# Substitutions in a minibinder designed against a sigma-70 region 4 protein

The starting design was a 92-residue minibinder with both helices and strands, and it could not be placed reliably on its target, an RNA polymerase sigma-70 region 4 domain-containing protein. All structures and binding outcomes described here were computed, not measured. Each variant was compared with its parent, the best design up to that point.

Target sequence: MTAKERLKELKPLFALMALFEEQRDKDIKLMNAFRNPKLLKGIEEGTAKQLLYLGEKRDKRLAMIATLQDDKQIAVIKARYVEGLSWDEIPDQFGYSRNTVFKLHREALKVLDEQEECHS

Starting binder sequence: MSKKLKKGVKEVKKFAKKQVKKDKKSDPDIKDYEIREYKSKNFKLVVVEIRYKDGDSAFIYYKVGKDGKPPKYVKSGDKDDAEDDLEELLKQ

In silico complex, binder last:
């Protein structure tokens, strides 16, 4: 799996974690209203395991970004894959040309691909 | 294709060729480029693909209307977004 493919997973991970958190809050509110402590504990434990798993996947991808040595590369990668900015918004935010943004992005991905182990 | 539409397309292609030639002087990773046209209901979409030596691409999108207004830059994108970007822009 390439670095780009791993980074593209961040947006779905954020969305899925938010969904699990929202569902947990709704279930807790409902179970408290009906005083069902056994079912409430089961929901809390199951949700906590899922959120821990998703959080580990998220943190590994965020840690990848932190291995870059070039601050401009970090800025472009975070803007694209963490903040979700479009290819038009990134140049305006940093005062770069579009060509510069694409070059920084390509260089960053190359560095990350070279660091990745072949086995996973 | 109308006379005004043909003129606008020609202008964008000329501009794009000049810009890529300039960029290639300062960016050794650029291999070549390709320009494609797509017809929509009220305009033509001109798409410039800049191809890099490692097989990646960047895409630049321009709209050319039938009304004689200057061609308009719309957006840029990477290779992964290209199919979705094209579909979305042609629905406009």
């Amino acid at each position: 799996m390439t670095a780009k493919e791993r980074l593209k997973e961040l947006k779905p991970l954020f969305a899925l974690m938010a969904l699990f958190e929202e569902q947990r809050d709704k279930d807790i509110k409902l179970m408290n209203a009906f005083r069902n402590p056994k079912l409430l504990k089961g929901i809390e434990e199951g949700t906590a395991k899922q959120l821990l798993y998703l959080g580990e996947k998220r943190d590994k991808r965020l840690a990848m970004i932190a291995t870059l040595q070039d601050d401009k590369q970090i800025a472009v990668i975070k803007a694209r894959y963490v903040e979700g900015l479009s290819w038009d918004e990134i140049p305006d935010q940093f005062g770069y040309s579009r060509n510069t943004v694409f070059k920084l992005h390509r260089e960053a991905l190359k560095v990350l691909d070279e660091q990745e182990e072949c086995h996973s | 294709m109308s006379k005004k539409l043909k003129k606008g397309v020609k202008e964008v292609k000329k501009f794009a060729k000049k810009q890529v030639k300039k960029d290639k002087k300062s960016d050794p990773d650029i291999k070549d480029y390709e320009i494609r046209e797509y017809k929509s209901k009220n305009f033509k979409l001109v798409v410039v693909e800049i191809r890099y030596k490692d097989g990646d691409s960047a895409f630049i999108y321009y709209k050319v209307g039938k009304d004689g207004k200057p061609p308009k830059y719309v957006k840029s994108g990477d290779k992964d977004d290209a199919e979705d970007d094209l579909e979305e822009l042609l629905k406009q």

(1) Y73F, in the binder's fourth strand, was combined with D80N, in its second helix, and computed binding went down. The substitutions removed a hydroxyl group and a negative charge, respectively. Neither parent nor variant had a dependable position on the target, so the decline could not be traced to a contact or to either substitution alone.

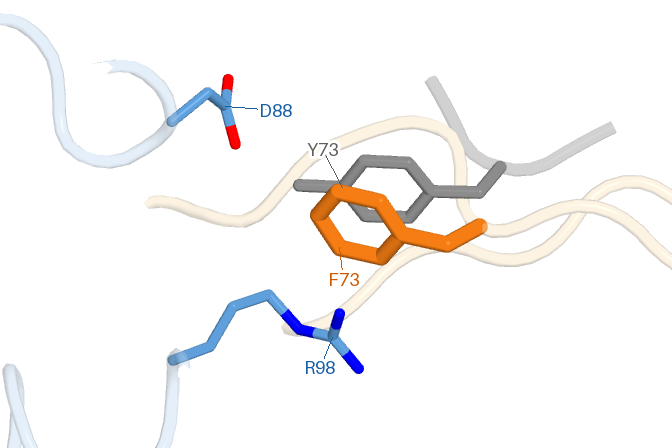
Binder substitution Y73F with target D88 and R98, showing the old side chain in gray, the new one in orange and target residues in blue. Each close-up shows one of several predicted models, with close polar atoms joined by dashes; the text follows the consensus of the predictions, so the two can differ.

(2) D29N, in a binder loop, left predicted binding about the same. Asparagine kept the size and shape of aspartate without its charge. The binder's placement remained uncertain, and the starting design stayed the parent.

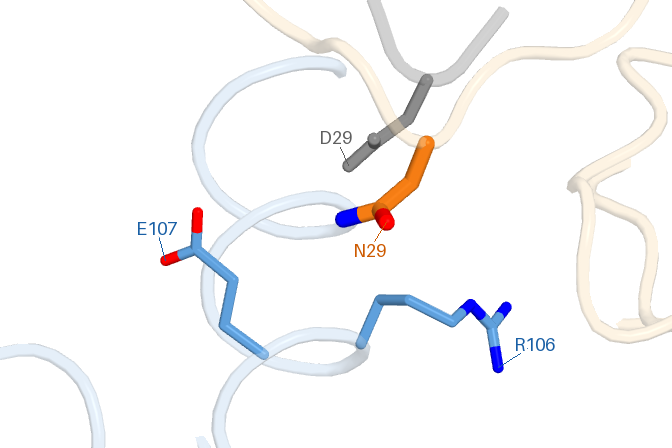
Binder substitution D29N with target R106 and E107.

(3) K75R, in the binder's fourth strand, made little difference in silico. Whereas the parent had no defined contacts, the variant's R75 grazed D88 in a target loop. The substitution preserved the positive charge, and so marginal a contact apparently added little. It was not kept.

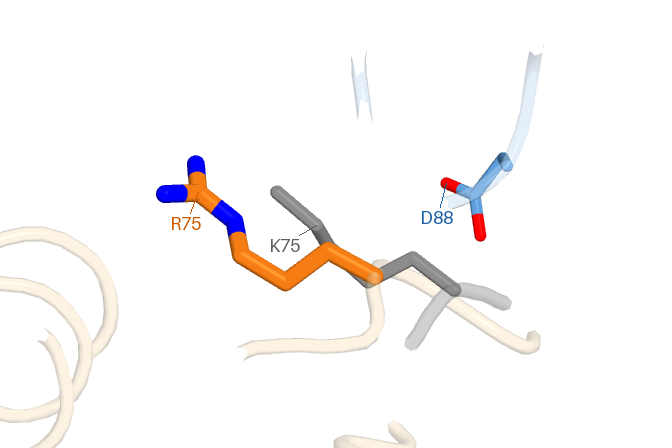
Binder substitution K75R with target D88.

(4) D27N and D54E, both in binder loops, together gave computed binding similar to the parent's. In the variant, N27 lay against target K103, while E54 rested on target K110 and formed a salt bridge with it. A long acidic side chain is a natural partner for lysine, but these contacts brought no clear advantage over the poorly placed parent, and the pair was set aside.

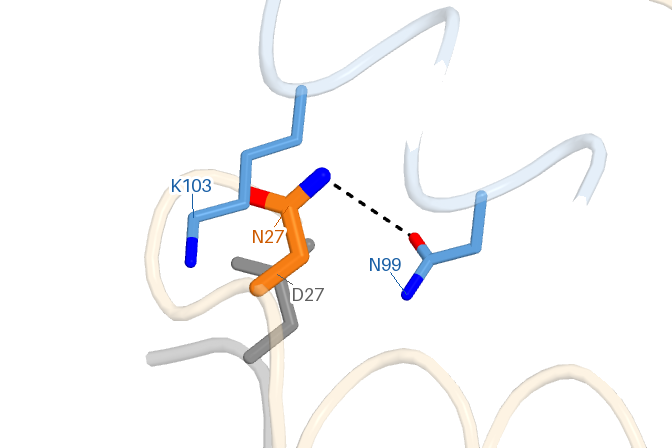
Binder substitution D27N with target N99 and K103.

(5) With D29I, the binder was predicted to bind worse. This loop position had tolerated asparagine in variant 2, which suggested that the branched, hydrophobic side chain was more of a problem than the missing charge. No reliable binding geometry was available to support that inference.

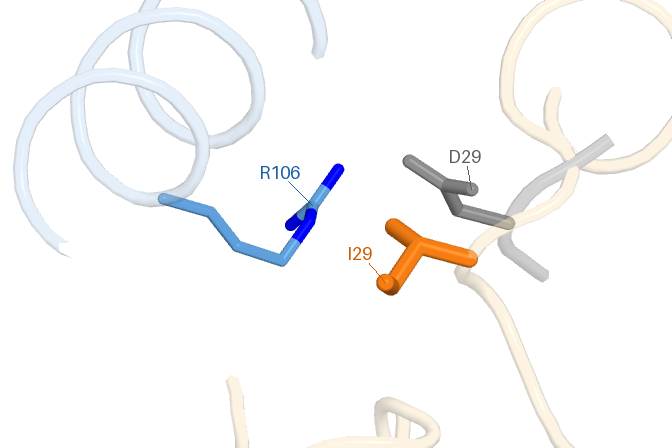
Binder substitution D29I with target R106.

(6) D27E, in a binder loop, was paired with Y52W, in the second strand, and the variant underperformed in silico. One substitution lengthened an acidic side chain, and the other enlarged an aromatic ring system while removing its hydroxyl. The complex stayed ill defined, and their effects could not be separated.

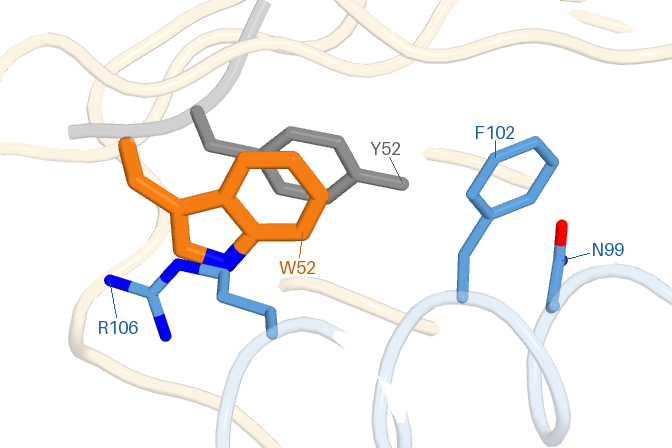
Binder substitution Y52W with target N99, F102 and R106.

(7) D81N, in the binder's second helix, lowered computed binding. It turned a carboxylate into a neutral amide of similar size. With no settled placement before or after, there were no contacts to account for the drop.

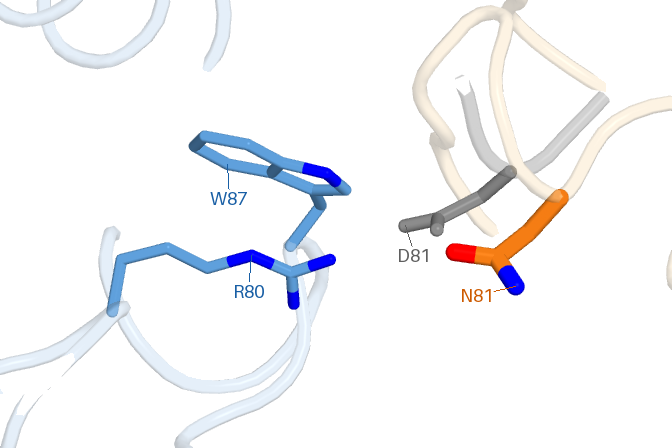
Binder substitution D81N with target R80 and W87.

(8) The variant carrying Y52K was predicted to bind worse than the parent. A flexible, positively charged chain replaced the aromatic ring on the binder's second strand. That charge may have been a poor match for a target rich in lysine and arginine, although the binder's position was again too uncertain to tell.

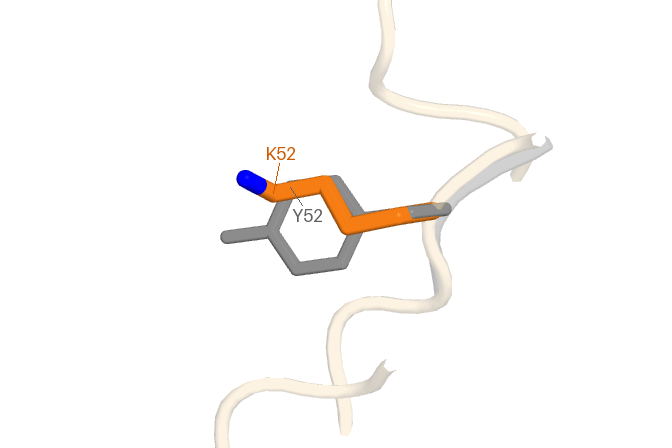
Binder substitution Y52K, with the old binder overlaid on the new pose and no target residue near enough to be drawn.

(9) D81T, in the binder's second helix, left computed binding essentially unchanged. The placement remained unresolved. Threonine removed the same charge as asparagine had in variant 7, so charge loss alone did not explain that earlier decline. The substitution was not adopted.

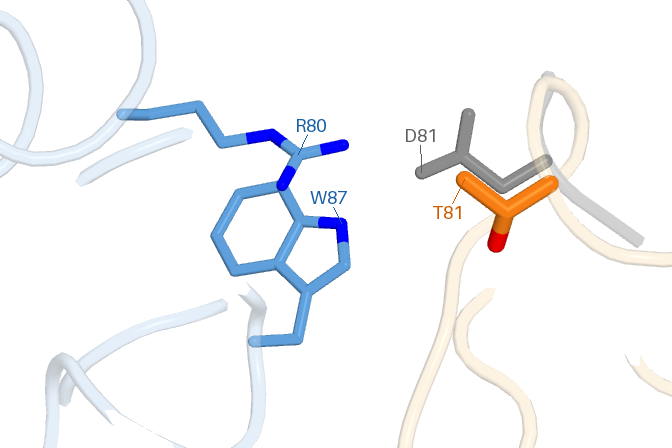
Binder substitution D81T with target R80 and W87.

(10) When D56F, in the binder's third strand, was combined with D81Q, in its second helix, computed binding fell. Two acidic side chains gave way to an aromatic ring and a neutral amide. No trustworthy interface emerged, and either substitution could have been responsible. The starting design was still the parent.

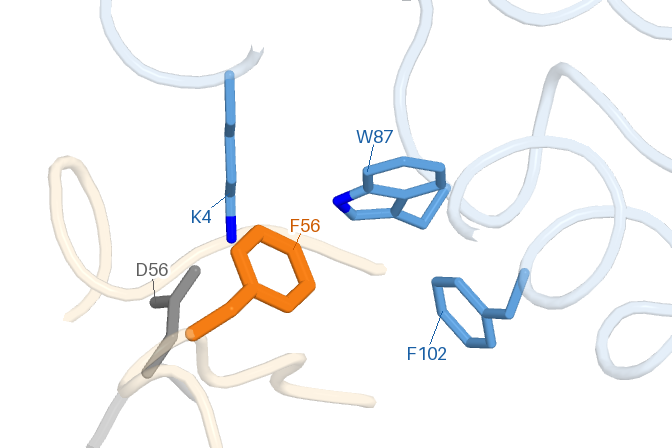
Binder substitution D56F, with the old binder overlaid on the new pose, and target K4, W87 and F102.

(11) Y52R, in the binder's second strand, underperformed in silico. As with lysine in variant 8, a basic side chain replaced the tyrosine and the binder found no convincing position. Together the two results suggested that positive charge was a poor replacement for this ring.

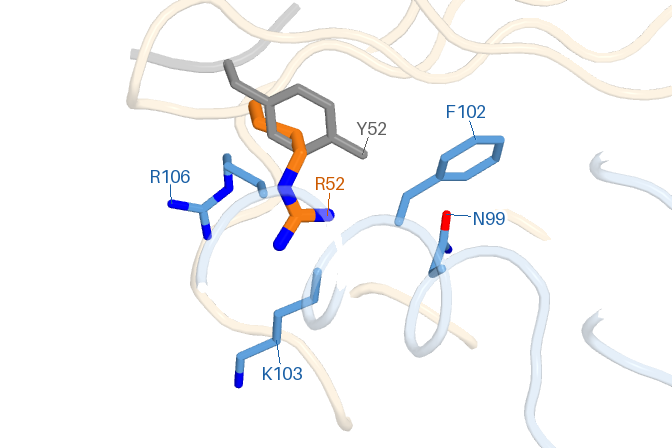
Binder substitution Y52R with target N99, F102, K103 and R106.

(12) A58F, in the binder's third strand, was made together with D81E, in its second helix, and computed binding went up sharply. Unlike its parent, this variant had a well-defined interface. Binder F58 nestled against target W87, in a loop, and against the helical target residues F102 and R106, while binder E81 formed a salt bridge with target R80.

Phenylalanine probably covered an aromatic patch that alanine was too small to fill. Glutamate kept the negative charge that the earlier substitutions at position 81 had removed, and its extra length may have helped it reach the arginine. Neither substitution was tested alone, so the gain belonged to the pair. This variant became the parent.

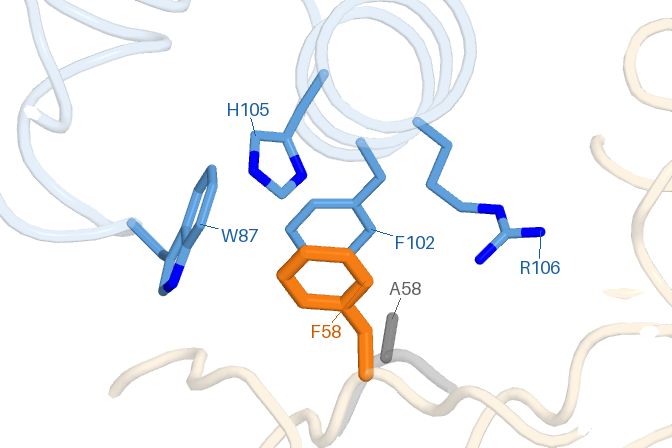
Binder substitution A58F with target W87, F102, H105 and R106.

(13) S76A, in the binder's fourth strand, performed about as well as the new parent in silico. S76 had made a backbone hydrogen bond to target D88, hydrogen bonded to target R98 and lain against target F102. Alanine retained only the backbone bond, while binder I60 came into contact with target R98. The serine hydroxyl therefore seemed dispensable in this parent, perhaps because the new packing offset its loss. The substitution was not carried forward.

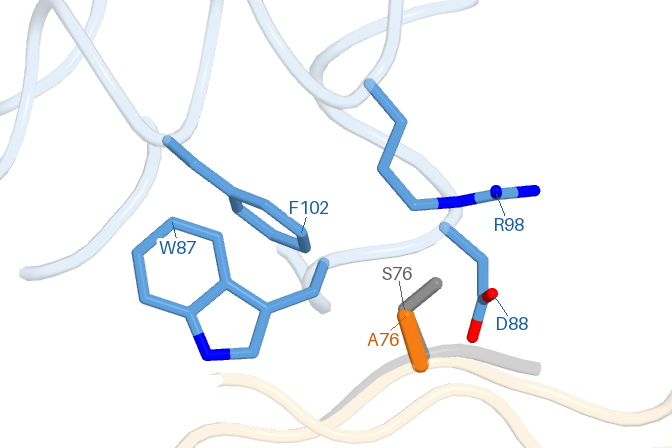
Binder substitution S76A with target W87, D88, R98 and F102.

(14) With Y73K, in the binder's fourth strand, the design was predicted to bind better. Y73 had hydrogen bonded to target D88 and rested against target R98. K73 kept the packing, lost the hydrogen bond and brought its positive charge close to that of R98, so its own contacts did not explain the improvement.

Elsewhere, binder Y52 and D78 gained packing against target F102, and binder S76 gained a further hydrogen bond to target D88. Binder F58 lost contact with target R106, and binder D78 lost a salt bridge with target K4. Removing the bulky ring may have let the binder settle more favorably around F102. This variant became the parent, retaining A58F and D81E.

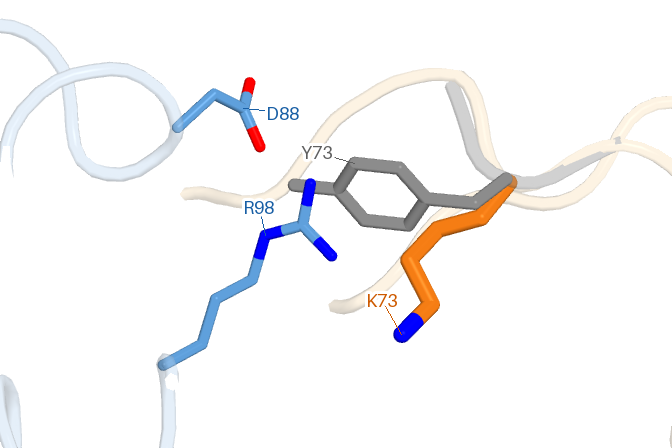
Binder substitution Y73K with target D88 and R98.

(15) Y52F, in the binder's second strand, brought computed binding down steeply. Y52 had lain against both F102 and R106 of the target, whereas F52 touched only R106. Binder D27 also lost its contact with target K103, and binder D78 its contact with target F102. Only a hydroxyl had been removed, and no hydrogen bond from it to the target was evident. It may instead have helped position the ring and nearby residues. Such a specific need for tyrosine would also fit the earlier declines with lysine, arginine and, in a double substitution, tryptophan.

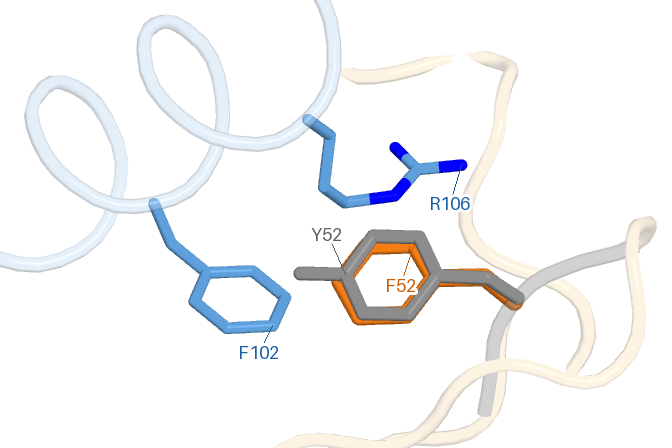
Binder substitution Y52F with target F102 and R106.

(16) K75R, in the binder's fourth strand, was tested again on the current parent, and predicted binding held level. Lysine and arginine alike only brushed target D88. As in variant 3, the choice between these basic side chains seemed unimportant at such a peripheral position, and the parent was retained.

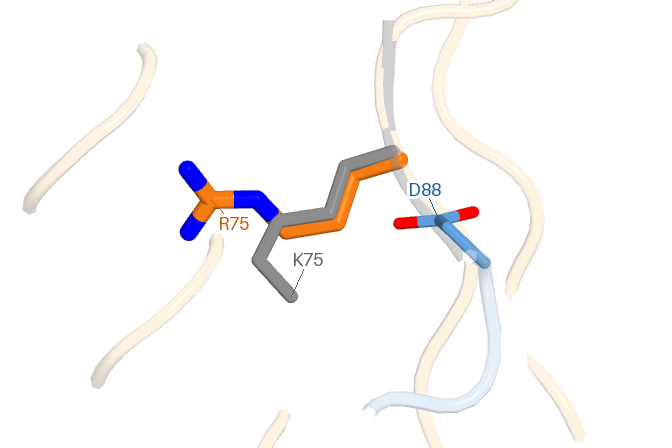
Binder substitution K75R with target D88.

The best design overall was variant 14, which carried A58F, Y73K and D81E. It was predicted to bind far better than the starting design, through a confidently modelled interface.

Final binder sequence: MSKKLKKGVKEVKKFAKKQVKKDKKSDPDIKDYEIREYKSKNFKLVVVEIRYKDGDSFFIYYKVGKDGKPPKKVKSGDKDEAEDDLEELLKQ

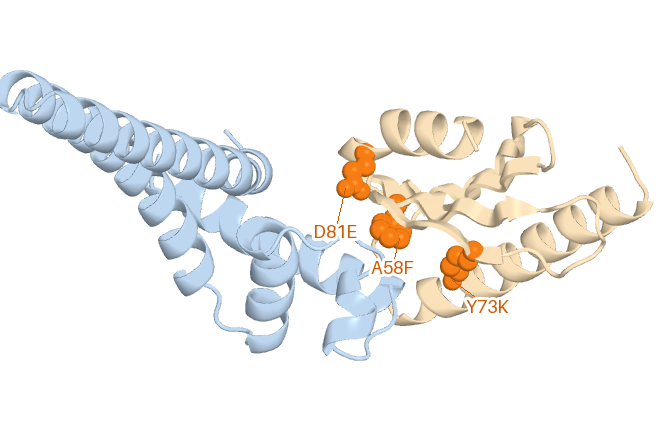
The whole final complex, with the target in pale blue, the binder in pale orange and the side chains that differ from the start as orange spheres.

The predictions favored an aromatic center bordered by acidic side chains. At the center, binder F58 covered target W87 and F102, and binder Y52 lay against target F102 and R106. Position 58 appeared to suit a large hydrophobic ring, although that was tested only alongside D81E. Position 52 called specifically for tyrosine.

Around this center, binder carboxylates met the target's basic helical residues. Binder D29, D54 and D56 formed salt bridges with target R106, and D29 also reached target K110. Binder D78 and E81 paired with target R80, and binder D80 with target K4 and K8. Binder D78 additionally hydrogen bonded to target W87 and lay against both target aromatic rings. Binder D23, S26 and D27 lined target N99 and K103, while binder S76 hydrogen bonded to target D88 and R98. These roles were read mainly from the final model, since no acidic position was varied once that interface had formed.

The predictions argued most strongly against replacing binder Y52, even with phenylalanine. With less structural support, they also disfavored isoleucine at binder position 29 and asparagine at 81. Binder positions 75 and 76 tolerated the conservative changes tried. At binder position 73 the predictions favored lysine over tyrosine despite the nearby target R98, so charge matching was best judged together with the packing of the whole interface.